Designing a nanobody against a YcfA-like protein

The target is a small YcfA-like protein from Bacillota, possibly one domain of a longer chain.

Target sequence: MLLGKWDKLIRDILSENKNLRFDDLSKALIKMGYKEYQPKSGGSHYTYRKEKCMPITLPKQQPMNKAYIELVSNAVKQYLETEG

Starting nanobody: QVQLQESGGGLVQAGGSLRLSCAASGRTFDLAFVGWFRQAPGKEREFVAAIQVLLDITKYVDSVKGRFTISRDNSKNTVYLEMNSLKPEDTAVYYCGAGNSLLFKRLKPEDYDYWGQGTQVTVSS

Folding the sequences together gives this model.
């Protein structure tokens, strides 16, 4: 059975693939129900908020620092435990 | 497709232990989770336990928490249900099932894509 794009993205984030980009992480957070907030003037960090979850802040950068990938990986784990 | 085969059932005295195995074969690459269900005569098939095979995330029905443990081997083709402190009310046919998606709860029988044939567990007093 073929995996959908969302299942594949989830698996990539859980493996903490170094090639993940800001757009990959942003799409995953939004798909998991986080709302995206733009940086204030002069800022470079996007904030993602979801009820009963700690906010996640991501810079729009390439390459993506592994620490941010780990933050989103932890959010995926929480999502799978709650929604899965 | 995927084939599932349960084993390890039998007759045991109350307070005893059994370990059930669910061996998966075929196209197992994309399996996301394996679950155990049980069905006593005249009753509906009920959820017992499930494991998500990438992260080993486990869920249990309340009546078995602390007594049953679901796990998998290093090959990831066999899932176990270790049943301790068995009670007569645990008597049932135990079925393993499997599904492909990480994204859906699979706590009901209709959510599973593949099923084994079942193994009988009988707990005498």

The site is mostly helical, including target W6, D7, I10, R11, L14 and Y79 to E81, with loop residues at the chain's ends. Numbering is sequential along each chain rather than by an antibody scheme. Substitutions are always in the nanobody, mainly in its binding loops, the CDRs. All structures and binding effects here are computed predictions, and none comes from the laboratory.

1. The starting nanobody has no reliable modelled position on the target, so its residues have no assignable contacts. What does L103T in CDR3 do? Predicted binding is about unchanged. The placement remains uncertain, so little can be learned about this position, and the starting sequence stays.

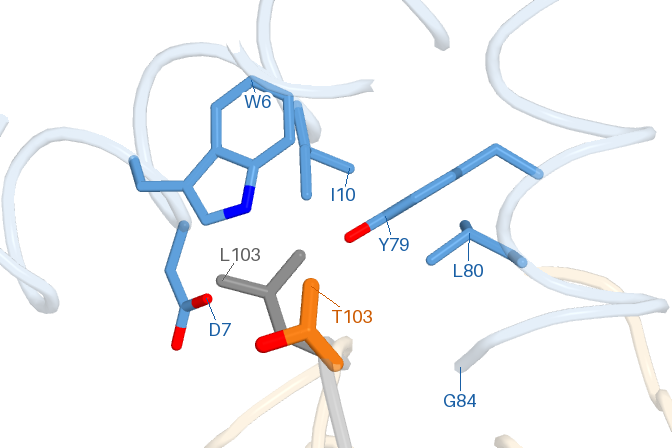
L103T near target W6, I10 and Y79, with the old side chain gray, the new one orange and target residues blue. The close-ups each come from a single predicted structure, whose polar contacts are dashed; the text follows the consensus of the predictions, so the two can differ.

2. With contacts still undefined, what about L54F and L55H in CDR2 together with L102I and L103T in CDR3? The combination is computed to be unfavorable and is dropped. It also lacks a dependable placement, leaving no contacts to explain the result.

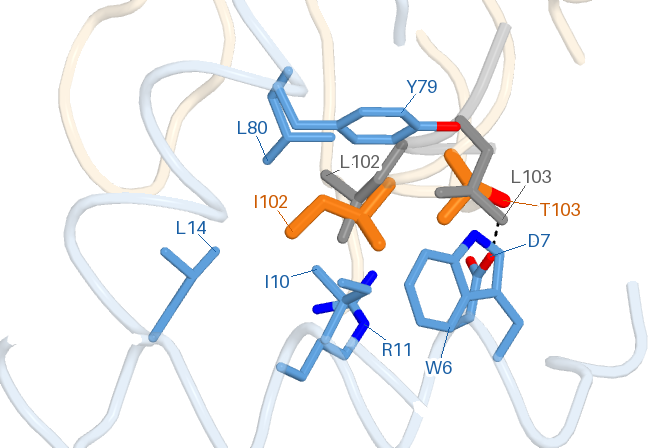
L102I and L103T with target W6, D7, I10 and L80.

3. How does Q52V fare, exchanging a polar CDR2 residue of unknown contacts for a small hydrophobic one? It is predicted to bind better and becomes the best design so far. The nanobody now has a defined placement, yet V52 makes no consistent target contact. The benefit may be indirect, perhaps through loop shape.

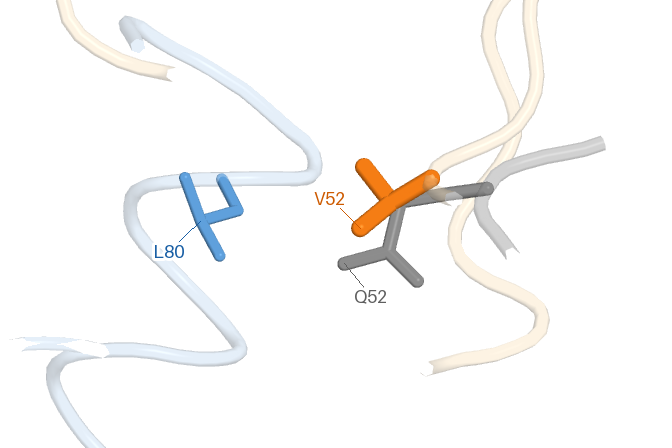
Q52V with target L80.

4. In CDR3, S101 hydrogen-bonds to target D7, while L102 bonds to D7 through its backbone and rests against target L80. What follows from S101R with L102I? The predicted effect is negative, and neither is kept. The placement becomes uncertain again. Arginine might seem suited to an aspartate, but its bulk, or isoleucine's branching near the backbone, may disturb the local fit.

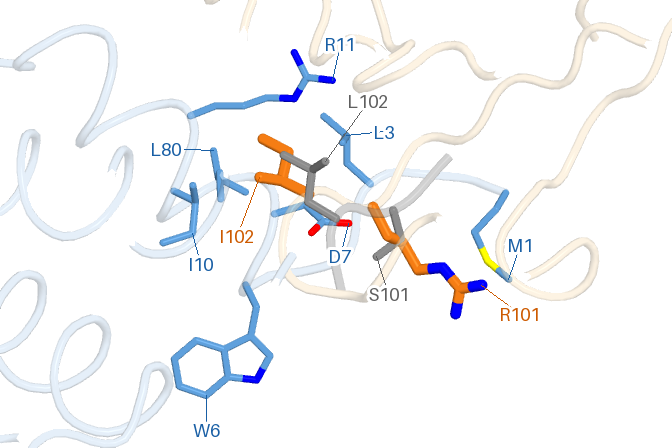
L102I and S101R with target D7, I10 and L80.

5. F29 in CDR1 has no regular target contact, and F104 in CDR3 lies against target L3. What happens with F29M and F104P? This variant is less likely to bind, by the model, and is set aside. No trustworthy placement remains. Proline may constrain CDR3 awkwardly, although its effect cannot be separated from methionine's.

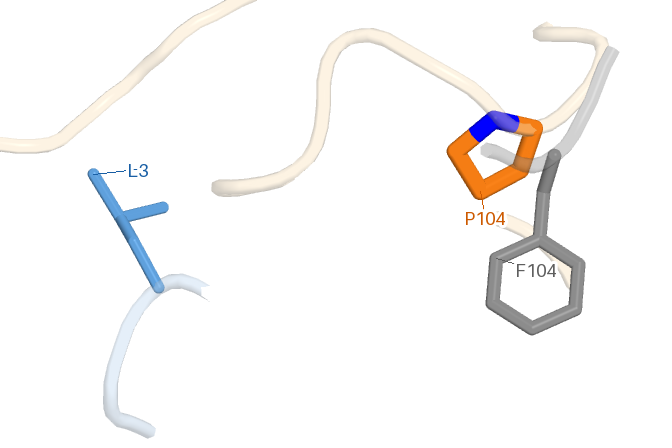
F104P with target L3.

6. L102 meets target D7 and L80, and R106 in CDR3 hydrogen-bonds to the backbone of target L80 and G84. How do L102F and R106G compare? The pair is predicted to bind worse and is discarded. F102 adds packing on target I10 and R11, but G106 loses the arginine's bonds. Other contacts shift too, with I57 leaving target K77 and K105 leaving G84. Losing the hold on the target's C-terminus may outweigh the added packing.

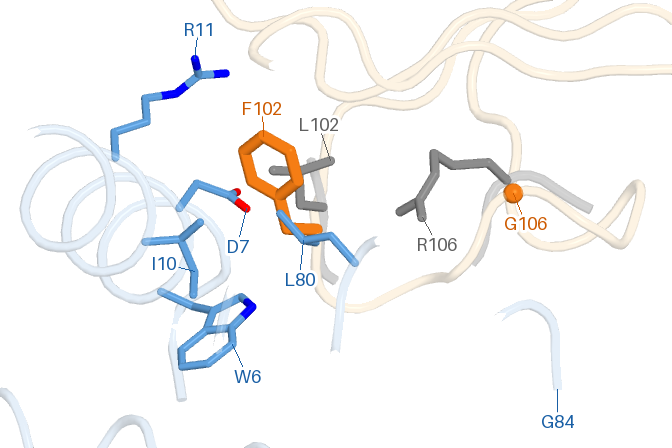
L102F and R106G with target I10, R11, L80 and G84.

7. T58 in CDR2 only grazes target E81, and S101 bonds to target D7. What is the effect of T58I with S101R? It is computed to be strongly unfavorable, so the trial 3 design stays. The model can no longer place the nanobody confidently. S101R is shared with trial 4, which casts suspicion on it without isolating it.

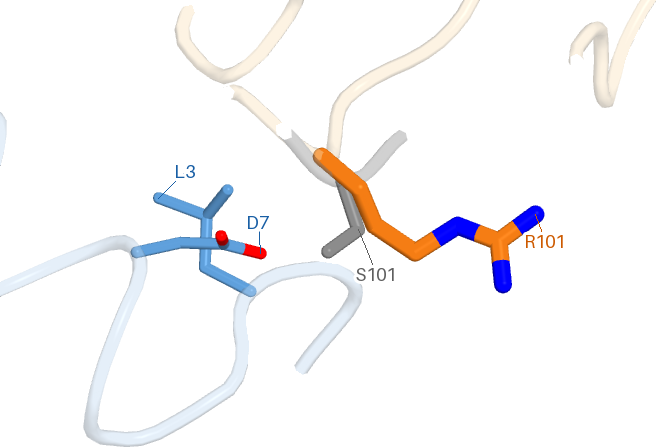
S101R with target L3 and D7.

8. In CDR2, L54 brushes target R11 and L55 sits against target L14. What do L54M and L55T bring? The predicted effect is positive, and both are carried forward. M54 packs on target R11, L14 and S15, T55 retains the L14 contact, and the nanobody's D30 gains a backbone hydrogen bond to R11. Flexible methionine may follow the helix surface more closely than leucine.

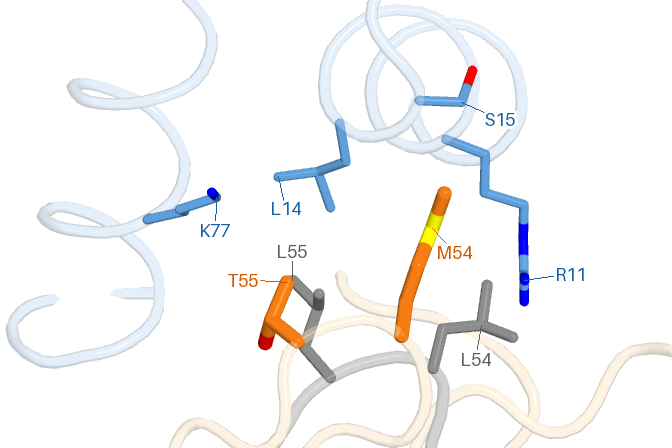
L54M and L55T with target R11, L14 and S15.

9. L102 still meets target D7 and L80, while its neighbor L103 touches target W6. What if both become aromatic, through L102F and L103F? The nanobody is more likely to bind, by the model, and keeps both. F102 preserves its backbone bond and packs on target D7, I10, R11 and L80. F103 reaches target L3, W6, D7, I10, K31 and Y79. The broad rings probably fill the largely hydrophobic surface between the helices more completely.

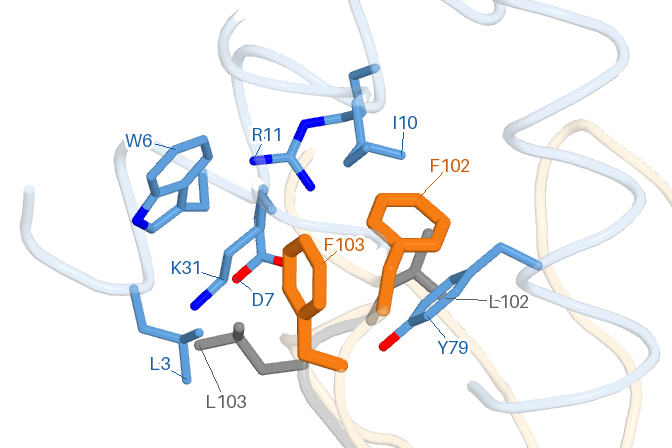
L102F and L103F with target W6, D7, I10, R11 and Y79.

10. A32 in CDR1 makes no lasting target contact, and F104 now only skims target L3 and G84. Where do A32I and F104K lead? They are computed to be favorable and join the best design so far. I32 and D30 now pack on target L3, although F103 leaves it and D30 loses its backbone bond to R11. K104 just grazes G84. Covering L3 with isoleucine may help, as may placing a charged residue at a little-used position.

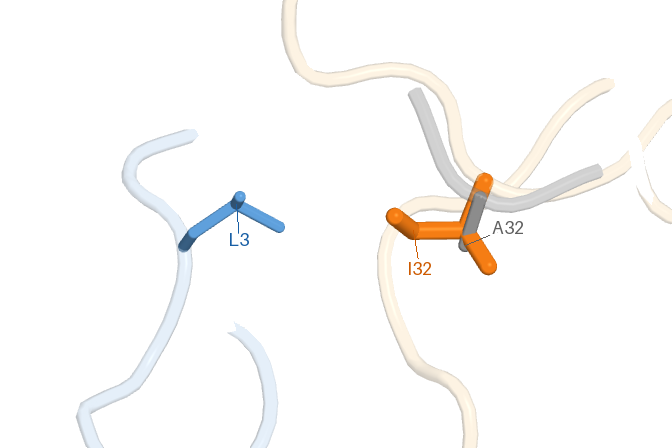
A32I with target L3.

11. F29 lies on target R11, and D30 forms a salt bridge with R11 while touching M1 and L3. S101 bonds to target D7, and F103 fills the patch around W6. What comes of F29M, D30L, S101D and F103T? Predicted binding is far worse, and all are dropped. M29 makes a backbone bond to R11, but the salt bridge disappears, T103 retains only target K31 and Y79, and both D101 and F102 lack the earlier bonds to D7. Repulsion between D101 and D7, and the missing ring, are plausible causes.

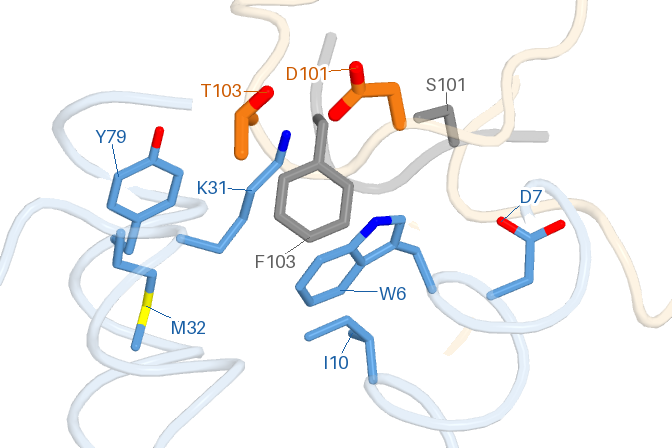
F103T and S101D with target W6, D7, K31 and Y79.

12. I57 in CDR2 packs against target K77, L80 and E81, and S101 still bonds to target D7. How does the model judge I57N with S101R? The predicted effect is strongly negative, and the trial 10 design stays. N57 loses K77, R101 merely brushes D7, and F102 shifts from packing on D7 and R11 toward target V76 and Y79. Arginine again appears unable to replace serine's close hydrogen bond, though asparagine may share the blame.

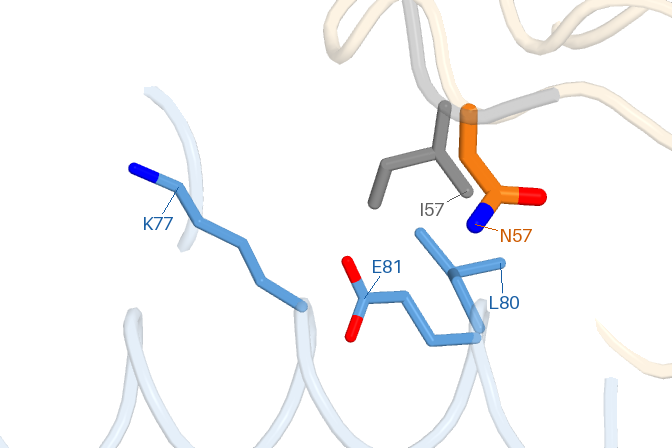
I57N with target K77, L80 and E81.

13. D30 touches target M1 and L3 and pairs with R11, S101 bonds to target D7, and V53 and D56 in CDR2 have no stable target contacts. What about D30Y, V53L, D56G and S101T? Together they are predicted to bind better, and all are kept. Y30 gives up the salt bridge but covers target M1, L2 and L3, while the nanobody's L31 gains a backbone bond to R11. T101 keeps the D7 bond, presumably because threonine also offers a compact hydroxyl group. L53 and G56 make no steady contact, and no substitution can take sole credit.

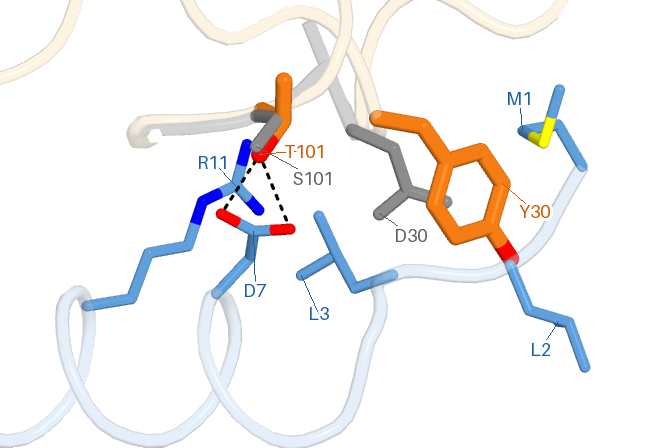
D30Y and S101T with target M1, L2, L3 and D7.

14. I57 rests on target K77, L80 and E81. What does I57R do on its own? It is much less likely to bind, by the model, and is rejected. R57 packs only on E81, without a salt bridge, and L31 loses its bond to target R11. The position seems to need hydrophobic packing on L80 and the carbon chain of K77, whose positive charge may also repel arginine.

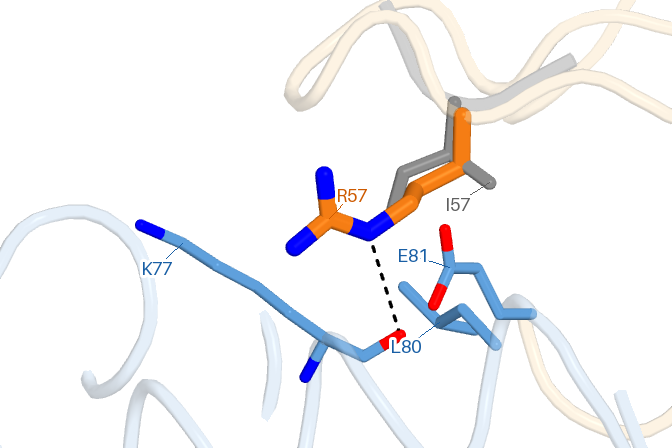
I57R with target K77, L80 and E81.

15. Y30 covers target M1, L2 and L3, and T55 touches target L14. What changes with Y30D and T55V? The computed effect is roughly neutral, so the best design so far stands. D30 touches only L3, L31 loses its bond to R11, and V55 keeps the L14 contact. Tyrosine's wider coverage may be dispensable, unless valine compensates for its loss.

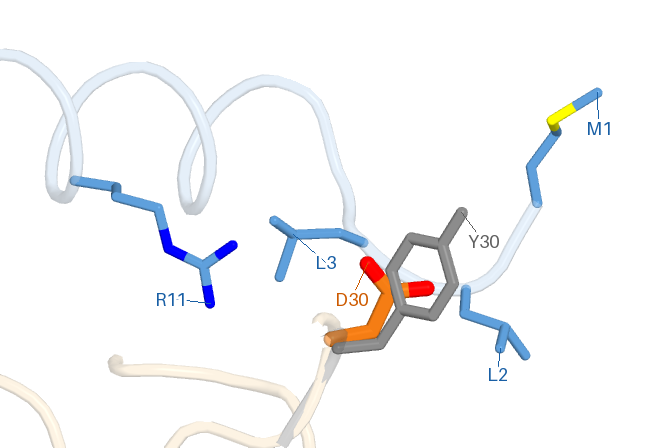
Y30D with target M1, L2, L3 and R11.

16. R27 in CDR1 grazes target M1, Y30 covers the target's N-terminus, M54 lies along R11, L14 and S15, and I57 meets K77, L80 and E81. How do R27I, Y30I, M54E and I57N fare? The set is computed to be unfavorable and is not retained. E54 gains a salt bridge to R11 and N57 a hydrogen bond to E81, but they leave L14, S15 and K77. I27 loses contact, and I30 only brushes M1 and L3. The new polar bonds apparently do not repay the lost packing.

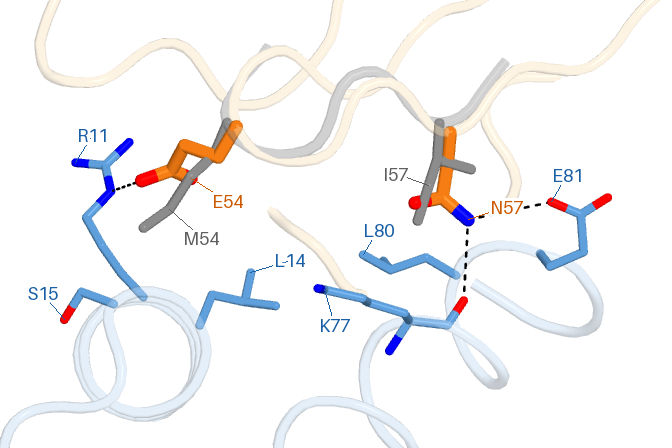
I57N and M54E with target R11, L14, K77 and E81.

17. R27 and the CDR3 residue Y114 lightly touch target M1, I32 packs on target L3, and F103 spans W6, D7, I10, K31 and Y79. What results from R27Y, I32V, F103L and Y114N? The variant is predicted to bind worse and is dropped. Y27 and N114 have no regular contact, V32 and Y30 both leave L3, and L103 reaches only L3 and W6. Smaller side chains at 32 and 103 probably leave these surfaces underfilled.

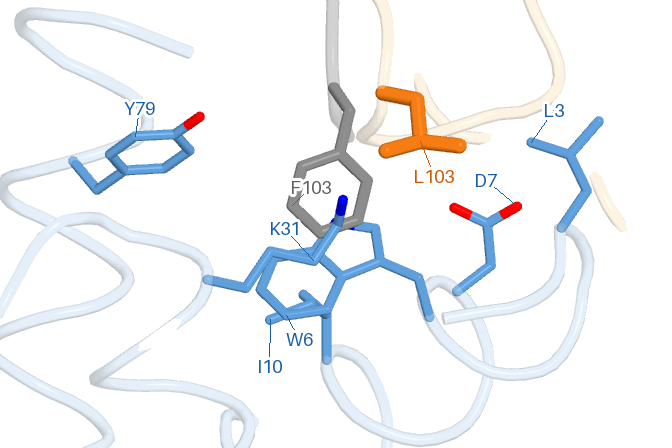
F103L with target L3, W6, I10 and Y79.

The best design overall comes from trial 13. It carries D30Y, A32I, Q52V, V53L, L54M, L55T, D56G, S101T, L102F, L103F and F104K, has a confidently modelled interface, and is predicted to bind far better than the start.

Final nanobody: QVQLQESGGGLVQAGGSLRLSCAASGRTFYLIFVGWFRQAPGKEREFVAAIVLMTGITKYVDSVKGRFTISRDNSKNTVYLEMNSLKPEDTAVYYCGAGNTFFKKRLKPEDYDYWGQGTQVTVSS

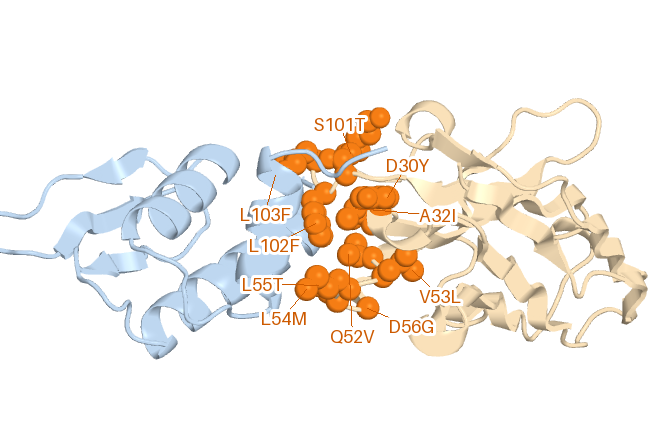
The final complex, with the target pale blue, the nanobody pale orange and side chains that differ from the start as orange spheres.

For this target, the predictions favor hydrophobic packing supported by a few hydrogen bonds. In CDR3, they favor phenylalanines at 102 and 103 over target W6, I10, Y79 and L80, a small hydroxyl side chain at 101 for target D7, and arginine at 106 for the backbone of target L80 and G84. In CDR2, they favor valine at 52, methionine at 54 along target R11 to S15, threonine or possibly valine at 55, and isoleucine at 57 against target K77 and L80. In CDR1, isoleucine at 32 and tyrosine at 30 cover target L3, though aspartate at 30 seems tolerable, and the backbone at 29 and 31 bonds to target R11.

The predictions argue most directly against arginine at 57. With less certainty, since these substitutions came in groups, they discourage asparagine at 57, charged residues at 54 or 101, smaller side chains at 103, proline at 104 and glycine at 106.